# Interface mutations in a minibinder designed against a Paludibacterium helix-turn-helix protein

The target was a helix-turn-helix protein from Paludibacterium.

Target sequence: MGKAESFYPKICRAAALPLLRVMSGFQDRFRIEKAKLRLSAKDIARQVGVCQQTVYDWLAARQHPRMHHLSSLAALLNVSADYLLYGTHDSQRQQLLQDLSATLPQLSTYQITILLHAALEFRRRERQNP

Starting minibinder sequence: SEEDREELEELIEDLKEASREYARAENEGDLERADSGYDDALVAAEKISDFLMDDLGLSPEEAEEIAQKIVDAVREIVAEEVAEEAAQ

Folding the sequences together gives this model.
Amino acid sequence: MGKAESFYPKICRAAALPLLRVMSGFQDRFRIEKAKLRLSAKDIARQVGVCQQTVYDWLAARQHPRMHHLSSLAALLNVSADYLLYGTHDSQRQQLLQDLSATLPQLSTYQITILLHAALEFRRRERQNP
Amino acid sequence: SEEDREELEELIEDLKEASREYARAENEGDLERADSGYDDALVAAEKISDFLMDDLGLSPEEAEEIAQKIVDAVREIVAEEVAEEAAQ
């Protein structure tokens, strides 16, 4: 019943890397859900039908599961495949975007500039590595 | 067992190496290497937690708690190492 947060979020000292991670990917959501269920990579590999190293490669973003394995993984983790792929449910994503839209005008020009530069860098990286 | 102790030490060394790579990449302003090093460090921490559960039989709660303490200790060690290097 405790919090469902990743227990490793502060490996690094630099504030810049956490900002680059605001747009978390499949591996971060997978890690969070794995931790919630307290499953080892060995348990997941057995139940999904892959080798243990493949699970670690997914967690390191070295490989991305194909749709068949993604469906099995989502079922195992008791989440939707859309959540693993895209982060939030459609309605939750819309609420977050609305909250962001309402919040940005309240920030200083300096704060907005920092957020904009980070957001543009995230978008640039996503377009280069779809 | 002695084999278990050696494996845990190796996993901890892997975590330290990934954390150093992250810190060095960050100091050089190499964002791509820093991002990759961060993922590698997270996986190294995950392997420690999995080892504690799978091979040492700890509960998931115990494994997470111990792995987090190891991660925190490694972060402090690496931070001091990097700070010392910058002061040279």

All structures and binding outcomes described here were predicted by computer, and none was measured.

## The binder's second helix and its neighbours

After mutation of binder alanine 45 to tryptophan and lysine 47 to tyrosine, predicted affinity was far lower than for the starting design, which remained the running best. In the second helix, Ala45 had rested against target Tyr8 and hydrogen-bonded to it through the backbone, while Lys47 lay against target Tyr56. The mutant could not be placed reliably. Tryptophan may have been too large for the space beside Tyr8, although the two mutations were not separated.

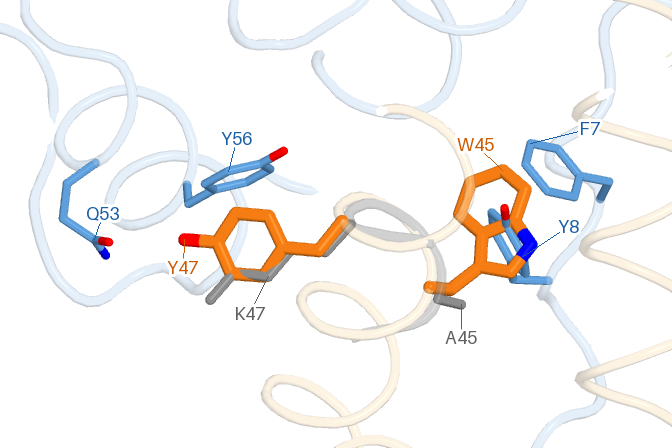
Alanine 45 to tryptophan and lysine 47 to tyrosine, overlaid on the earlier pose near target Tyr8 and Tyr56, with old side chains gray, new ones orange and target residues blue. Only one of the repeated predictions is pictured each time, with dashes for its possible hydrogen bonds; the text goes by what most predictions agree on, which may be fewer bonds.

The mutant combining aspartate 54 to serine with alanine 79 to methionine was predicted to lose much of its affinity and was discarded. Binder Asp54 had hydrogen-bonded to target Ser40 and touched Lys42, close to the like-charged Asp43. Ala79, in the binder's third helix, had no persistent contact. No dependable complex emerged, but losing a negative charge beside the lysine may have outweighed any relief from repulsion.

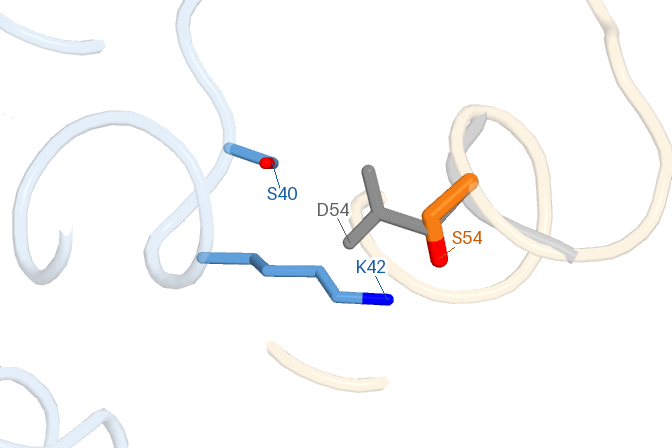
Aspartate 54 to serine, overlaid on the earlier pose beside target Ser40 and Lys42.

Mutating valine 43 to aspartate and arginine 75 to tyrosine severely compromised predicted affinity, and neither change was kept. Binder Val43 had nestled against target Tyr56, Leu59 and Ala60, a largely nonpolar patch where a carboxylate would probably be costly to bury. Binder Arg75 had lain along target Lys10 and Ile11, hydrogen-bonding to the Lys10 backbone. With the mutant's position unresolved, either loss could have contributed.

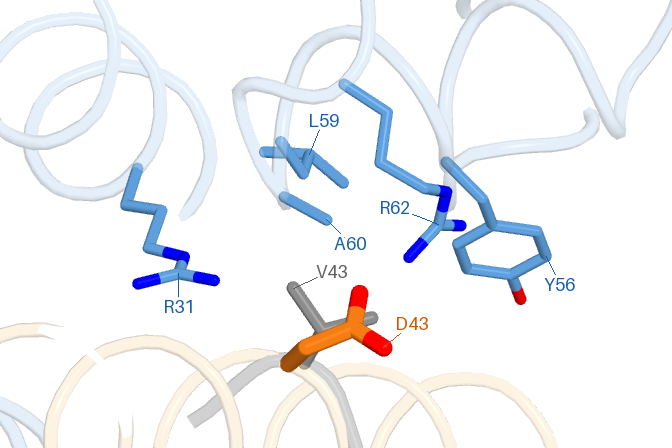
Valine 43 to aspartate, shown with target Tyr56, Leu59 and Ala60.

The pairing of aspartate 35 to glutamate with tyrosine 38 to glutamine was flagged as probably indistinguishable from the running best in predicted affinity, and was not adopted. Binder Glu35 preserved the salt bridge to target Arg21. Binder Gln38 only grazed target Leu17 and Leu20, whereas the tyrosine had covered Ile11, Cys12, Leu17 and Arg21. Packing of binder Glu26 on target Ala14 and binder Ala45 on target Tyr8 also disappeared. The aromatic ring at position 38 therefore seemed dispensable, at least alongside Glu35.

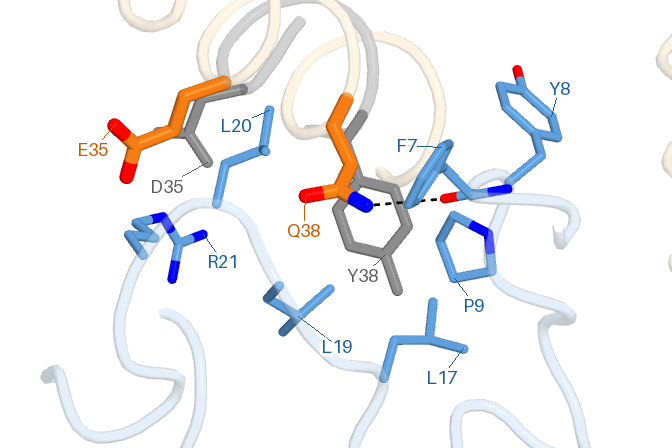
Tyrosine 38 to glutamine and aspartate 35 to glutamate, near target Leu17, Leu20 and Arg21.

With alanine 45 changed to methionine and proline 60 to aspartate, computed affinity appeared far below that of the running best, which was retained. Binder Ala45 had sat against target Tyr8, and Pro60, in the third helix, against target Arg38. The mutant had no trustworthy binding geometry. As with tryptophan, crowding at position 45 was plausible, but replacing the rigid proline could also have mattered.

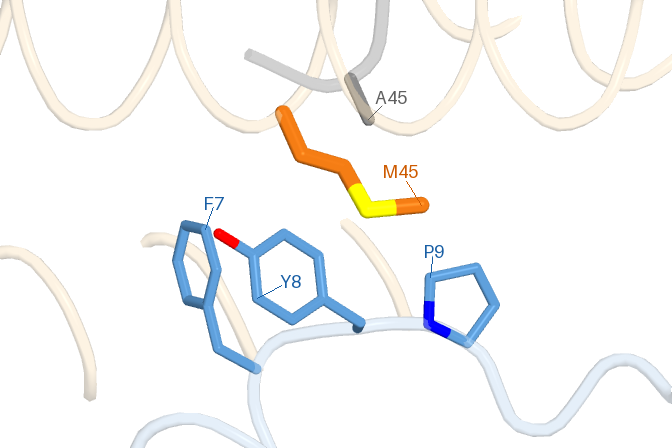
Alanine 45 to methionine, beside target Phe7, Tyr8 and Pro9.

## Acidic side chains of the second and third helices

Engineered into the running best, tyrosine 38 to isoleucine and glutamate 46 to glutamine greatly loosened predicted binding, and the mutant was set aside. Binder Glu46 had formed salt bridges with target Arg31 and Lys34, which a neutral amide cannot reproduce. The new contacts could not be assigned. Because binder Tyr38 had already been replaced without evident cost, the lost charge was the likelier cause.

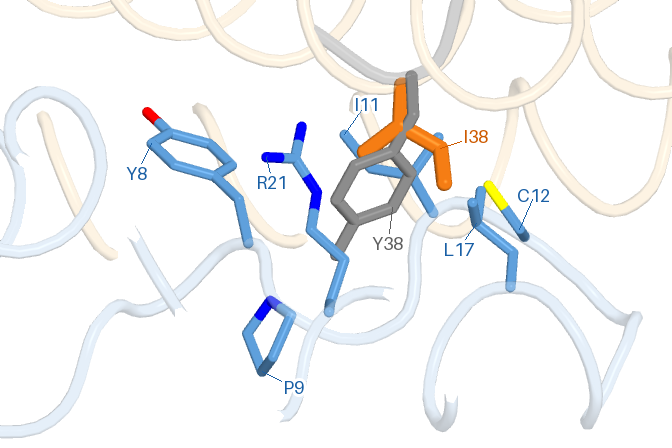
Tyrosine 38 to isoleucine, superimposed on the earlier pose near target Ile11, Cys12, Leu17 and Arg21.

After mutation of aspartate 54 to asparagine and glutamate 61 to alanine, predicted affinity was much lower, and both changes were dropped. Alanine could not maintain the salt bridge from binder Glu61 to target Arg38, and asparagine, like serine before it, removed the charge beside target Lys42. Weaker electrostatic attraction was a reasonable inference, although the mutant gave no reliable structure to confirm it.

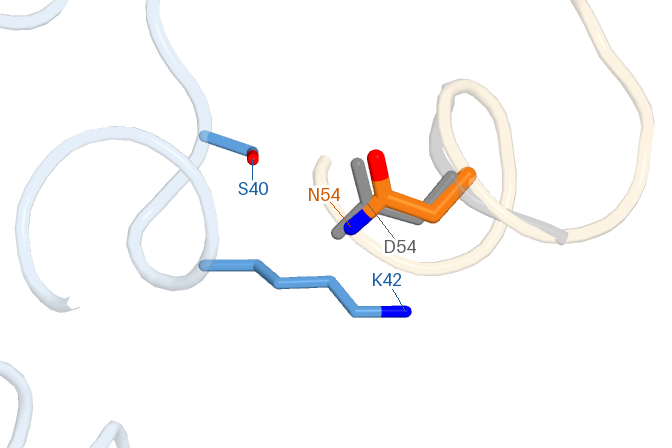
Aspartate 54 to asparagine, superimposed on the earlier pose with target Ser40 and Lys42.

The mutant carrying glutamate 32 to tryptophan and aspartate 50 to phenylalanine was expected to lose affinity heavily and was not pursued. Binder Glu32 had no lasting target contact. Binder Asp50, by contrast, had formed a salt bridge with target Lys34, touched Ser40, and hydrogen-bonded to Tyr56 and the Ala41 backbone. A phenyl ring can supply none of those polar bonds, which may explain why no well-defined complex was found.

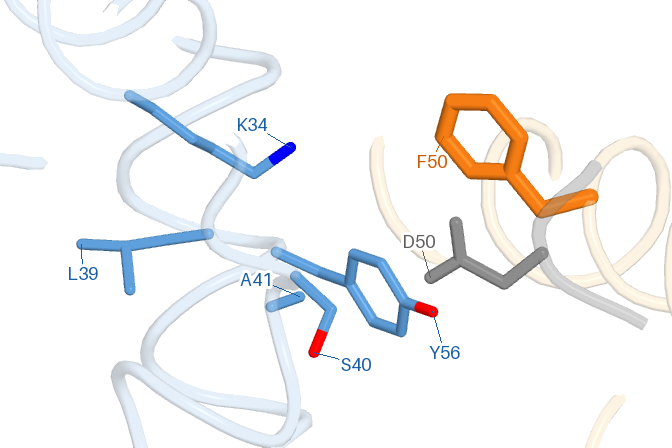
Aspartate 50 to phenylalanine, among target Lys34, Ser40, Ala41 and Tyr56.

Mutating glutamate 61 to glutamine and alanine 79 to leucine compromised modelled affinity, leaving the running best unchanged. Binder Gln61 merely brushed target Arg38, where glutamate had formed a salt bridge, and position 79 still made no regular contact. Binder Ser49 gained packing on target Phe7, while binder Glu26 and Ala45 lost theirs on target Ala14 and Tyr8, respectively. Together with the alanine mutant at position 61, this suggested that an acid was useful there.

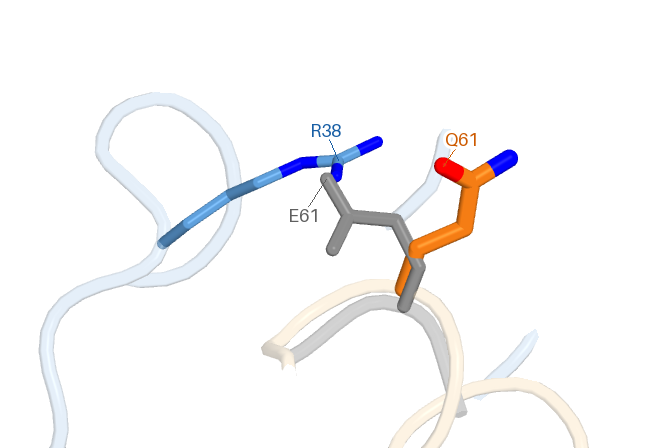
Glutamate 61 to glutamine, beside target Arg38.

Alanine 41 to methionine with aspartate 50 to serine was predicted to be probably far looser in binding than the running best, and was rejected. Binder Ala41 had touched target Ile11, where methionine might not fit. Serine is uncharged and probably too short to link target Lys34, Ala41 and Tyr56 as the aspartate had. The mutant's placement was uncertain, but both large and small replacements of binder Asp50 had now accompanied steep losses.

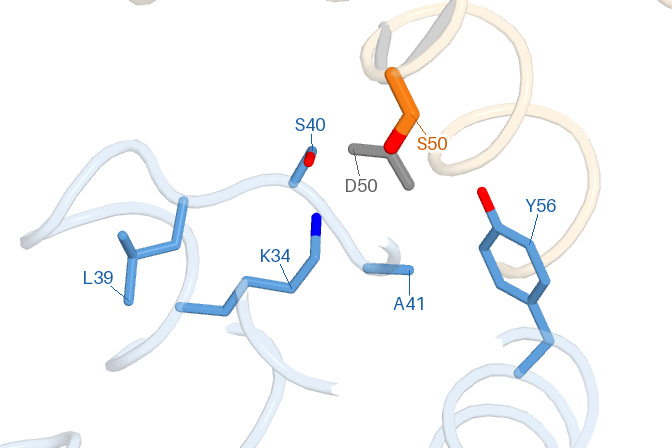
Aspartate 50 to serine, laid onto the earlier pose near target Lys34, Ser40, Ala41 and Tyr56.

## Contacts around the target's N-terminal loop

For tyrosine 22 to phenylalanine with lysine 47 to phenylalanine, predicted affinity seemed much lower than that of the running best, and neither was retained. Tyr22, in the binder's first helix, had leaned on target Cys12 and Leu17, and binder Lys47 on target Tyr56. The mutant could not be positioned with confidence, and the old contacts did not explain so large a loss. It was, however, another unfavorable pairing with an aromatic residue at position 47.

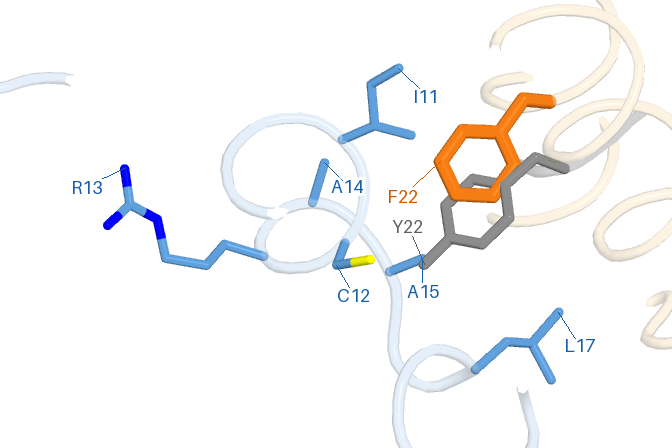
Tyrosine 22 to phenylalanine, shown with target Cys12, Ala14 and Leu17.

Introduced into the running best, alanine 41 to glutamine and proline 60 to aspartate sharply loosened computed binding and were discarded. The original residues had contacted target Ile11 and Arg38, respectively, and no credible arrangement replaced theirs. Enlarging position 41 and placing aspartate at position 60 had each featured in an earlier large loss, so neither could be singled out.

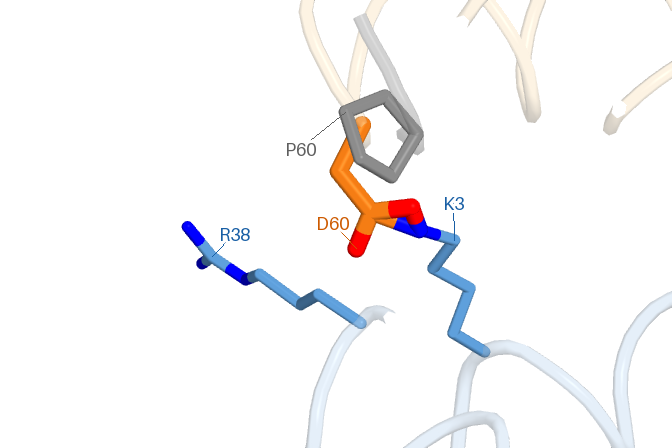
Proline 60 to aspartate, shown with target Lys3 and Arg38.

After mutation of leucine 31 to phenylalanine and arginine 75 to glycine, predicted affinity was lower, and the starting design was still the running best. Neither residue at binder position 31 engaged the target consistently. Glycine gave up the arginine's packing on target Lys10 and Ile11 and its hydrogen bond to the Lys10 backbone, and may also have weakened the third helix. The binder shifted, parting its Tyr22, Glu26 and Ala41 from target Cys12, Ala14 and Ile11, respectively.

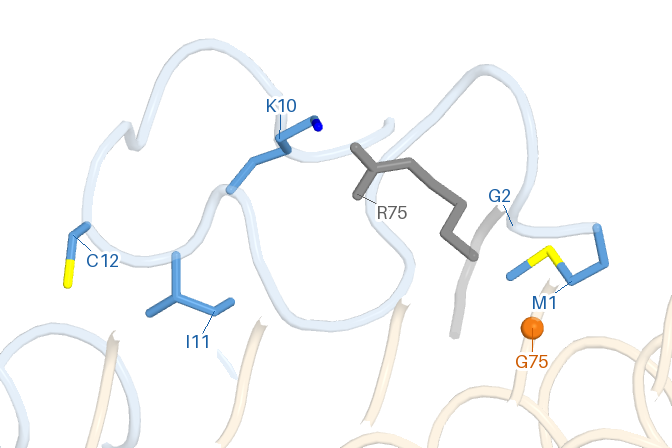
Arginine 75 to glycine, near target Lys10, Ile11 and Cys12.

## The middle of the second helix

Mutating tyrosine 38 to isoleucine and aspartate 40 to glutamate boosted predicted affinity, and both were carried into a new running best. Binder Ile38 kept the packing on target Leu17 and Arg21 but not on Ile11 and Cys12, while Glu40 maintained the salt bridge to target Arg62. Binder Glu46 moved its packing from target Lys34 to Arg31, binder Ser49 gained contact with target Phe7, and binder Ala45 stopped resting on target Tyr8.

The longer acid may have allowed a better fit, although neither mutation was tested alone. The presence of Ile38 here also pointed to glutamine 46 as the liability in their earlier pairing.

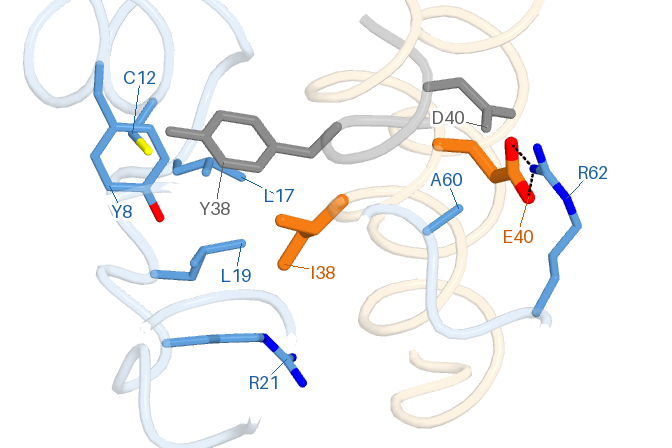
Tyrosine 38 to isoleucine and aspartate 40 to glutamate, with target Leu17, Arg21 and Arg62.

The mutant adding glutamate 46 to tryptophan and arginine 75 to proline was predicted to lose a great deal of affinity and was not kept. In the running best, binder Glu46 lay against target Phe7 and formed a salt bridge with Arg31, while binder Arg75 only skimmed target Arg13 and Ala14. No convincing binding mode was obtained. Tryptophan exchanged charge for bulk and proline tends to disrupt helices, so either could have been responsible.

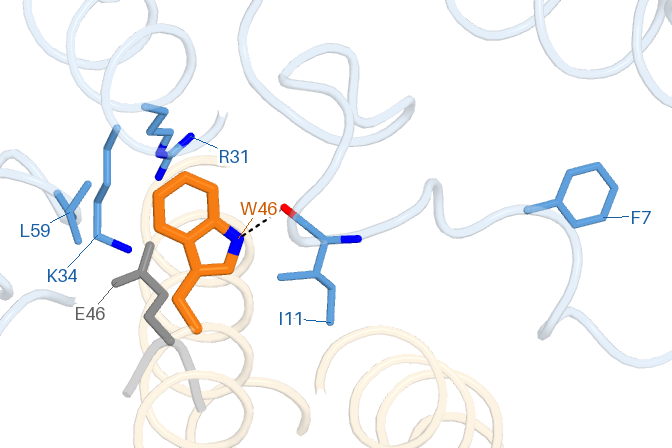
Glutamate 46 to tryptophan, among target Phe7, Arg31, Lys34 and Leu59.

Isoleucine 38 to arginine with aspartate 39 to asparagine was flagged as probably tighter in predicted binding, and this mutant became the running best. The pose shifted, and position 38 traded packing on target Leu17 and Arg21 for a hydrogen bond to Tyr8 and a salt bridge with Asp28, despite the nearby positive charge of target Arg31. Binder Asp39 had hydrogen-bonded to target Gln27 and touched Ala60, but lay close to the like-charged Asp28. Asn39 kept only the Ala60 contact.

Elsewhere, binder Gln68 gained a hydrogen bond to the backbone of target Ile11, and binder Ser49 left target Phe7. Better charge complementarity around target Asp28 was a plausible joint effect of the two mutations.

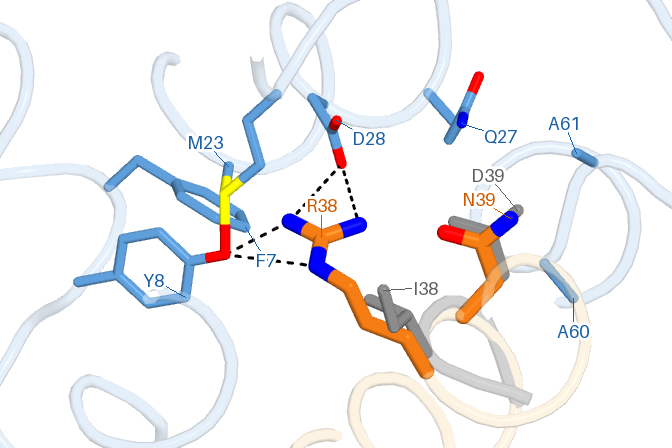
Aspartate 39 to asparagine and isoleucine 38 to arginine, with the earlier binder laid onto the mutant's pose near target Tyr8, Gln27, Asp28 and Ala60.

With leucine 42 changed to phenylalanine and glutamate 46 to phenylalanine, modelled affinity appeared lower than that of the running best, and neither was adopted. In a shifted pose, binder Phe42 retained the leucine's contacts with target Cys12 and Arg31 and added Tyr8. Binder Phe46 lay against target Arg31, Lys34 and Leu59, but the salt bridge to Arg31 was gone. Broader packing apparently did not make up for the missing charge.

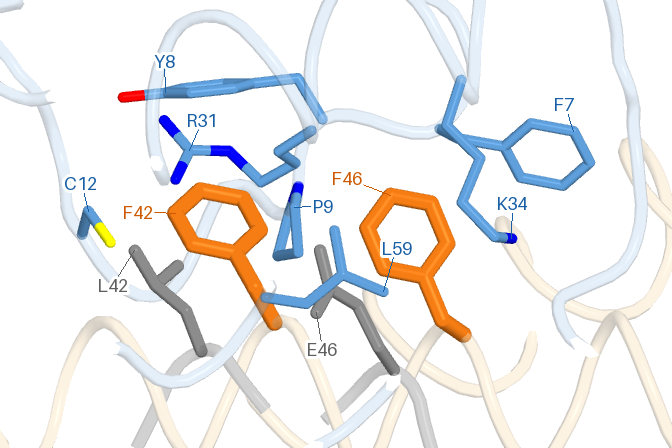
Glutamate 46 to phenylalanine and leucine 42 to phenylalanine, near target Tyr8, Cys12, Arg31, Lys34 and Leu59.

## The interface as a whole

The best design overall differed from the start by tyrosine 38 to arginine, aspartate 39 to asparagine and aspartate 40 to glutamate. Its predicted binding was far better than that of the starting design, and its interface was modelled with confidence.

Final minibinder sequence: SEEDREELEELIEDLKEASREYARAENEGDLERADSGRNEALVAAEKISDFLMDDLGLSPEEAEEIAQKIVDAVREIVAEEVAEEAAQ

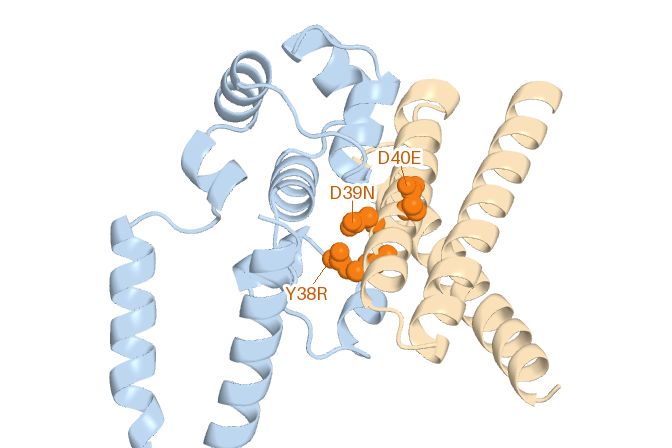
The whole final complex, with the target pale blue, the binder pale orange and side chains that differ from the start as orange spheres.

The predictions favored a second helix that complemented the target's charges: Arg38 facing target Asp28 and Tyr8, neutral Asn39 beside it, and acids at positions 40, 46, 50 and 54 facing target Arg62, Arg31, Lys34 and Lys42, respectively. They also favored keeping aliphatic Leu42 against target Cys12 and Arg31, Val43 on the target's Tyr56, Leu59 and Ala60 patch, and Lys47 along target Tyr56. From the binder's third helix, Pro60 and Glu61 met target Arg38, while polar Gln68 bonded to the backbone of target Lys10 and Ile11.

Because every mutant carried paired changes, these individual preferences remained inferences. With that limit, the predictions argued against neutralizing binder positions 46, 50, 54 or 61, placing aspartate at 43 or 60, putting aromatic rings at 47, or replacing Arg75 with tyrosine, glycine or proline. At least in the starting pose, they also favored keeping positions 41 and 45 small.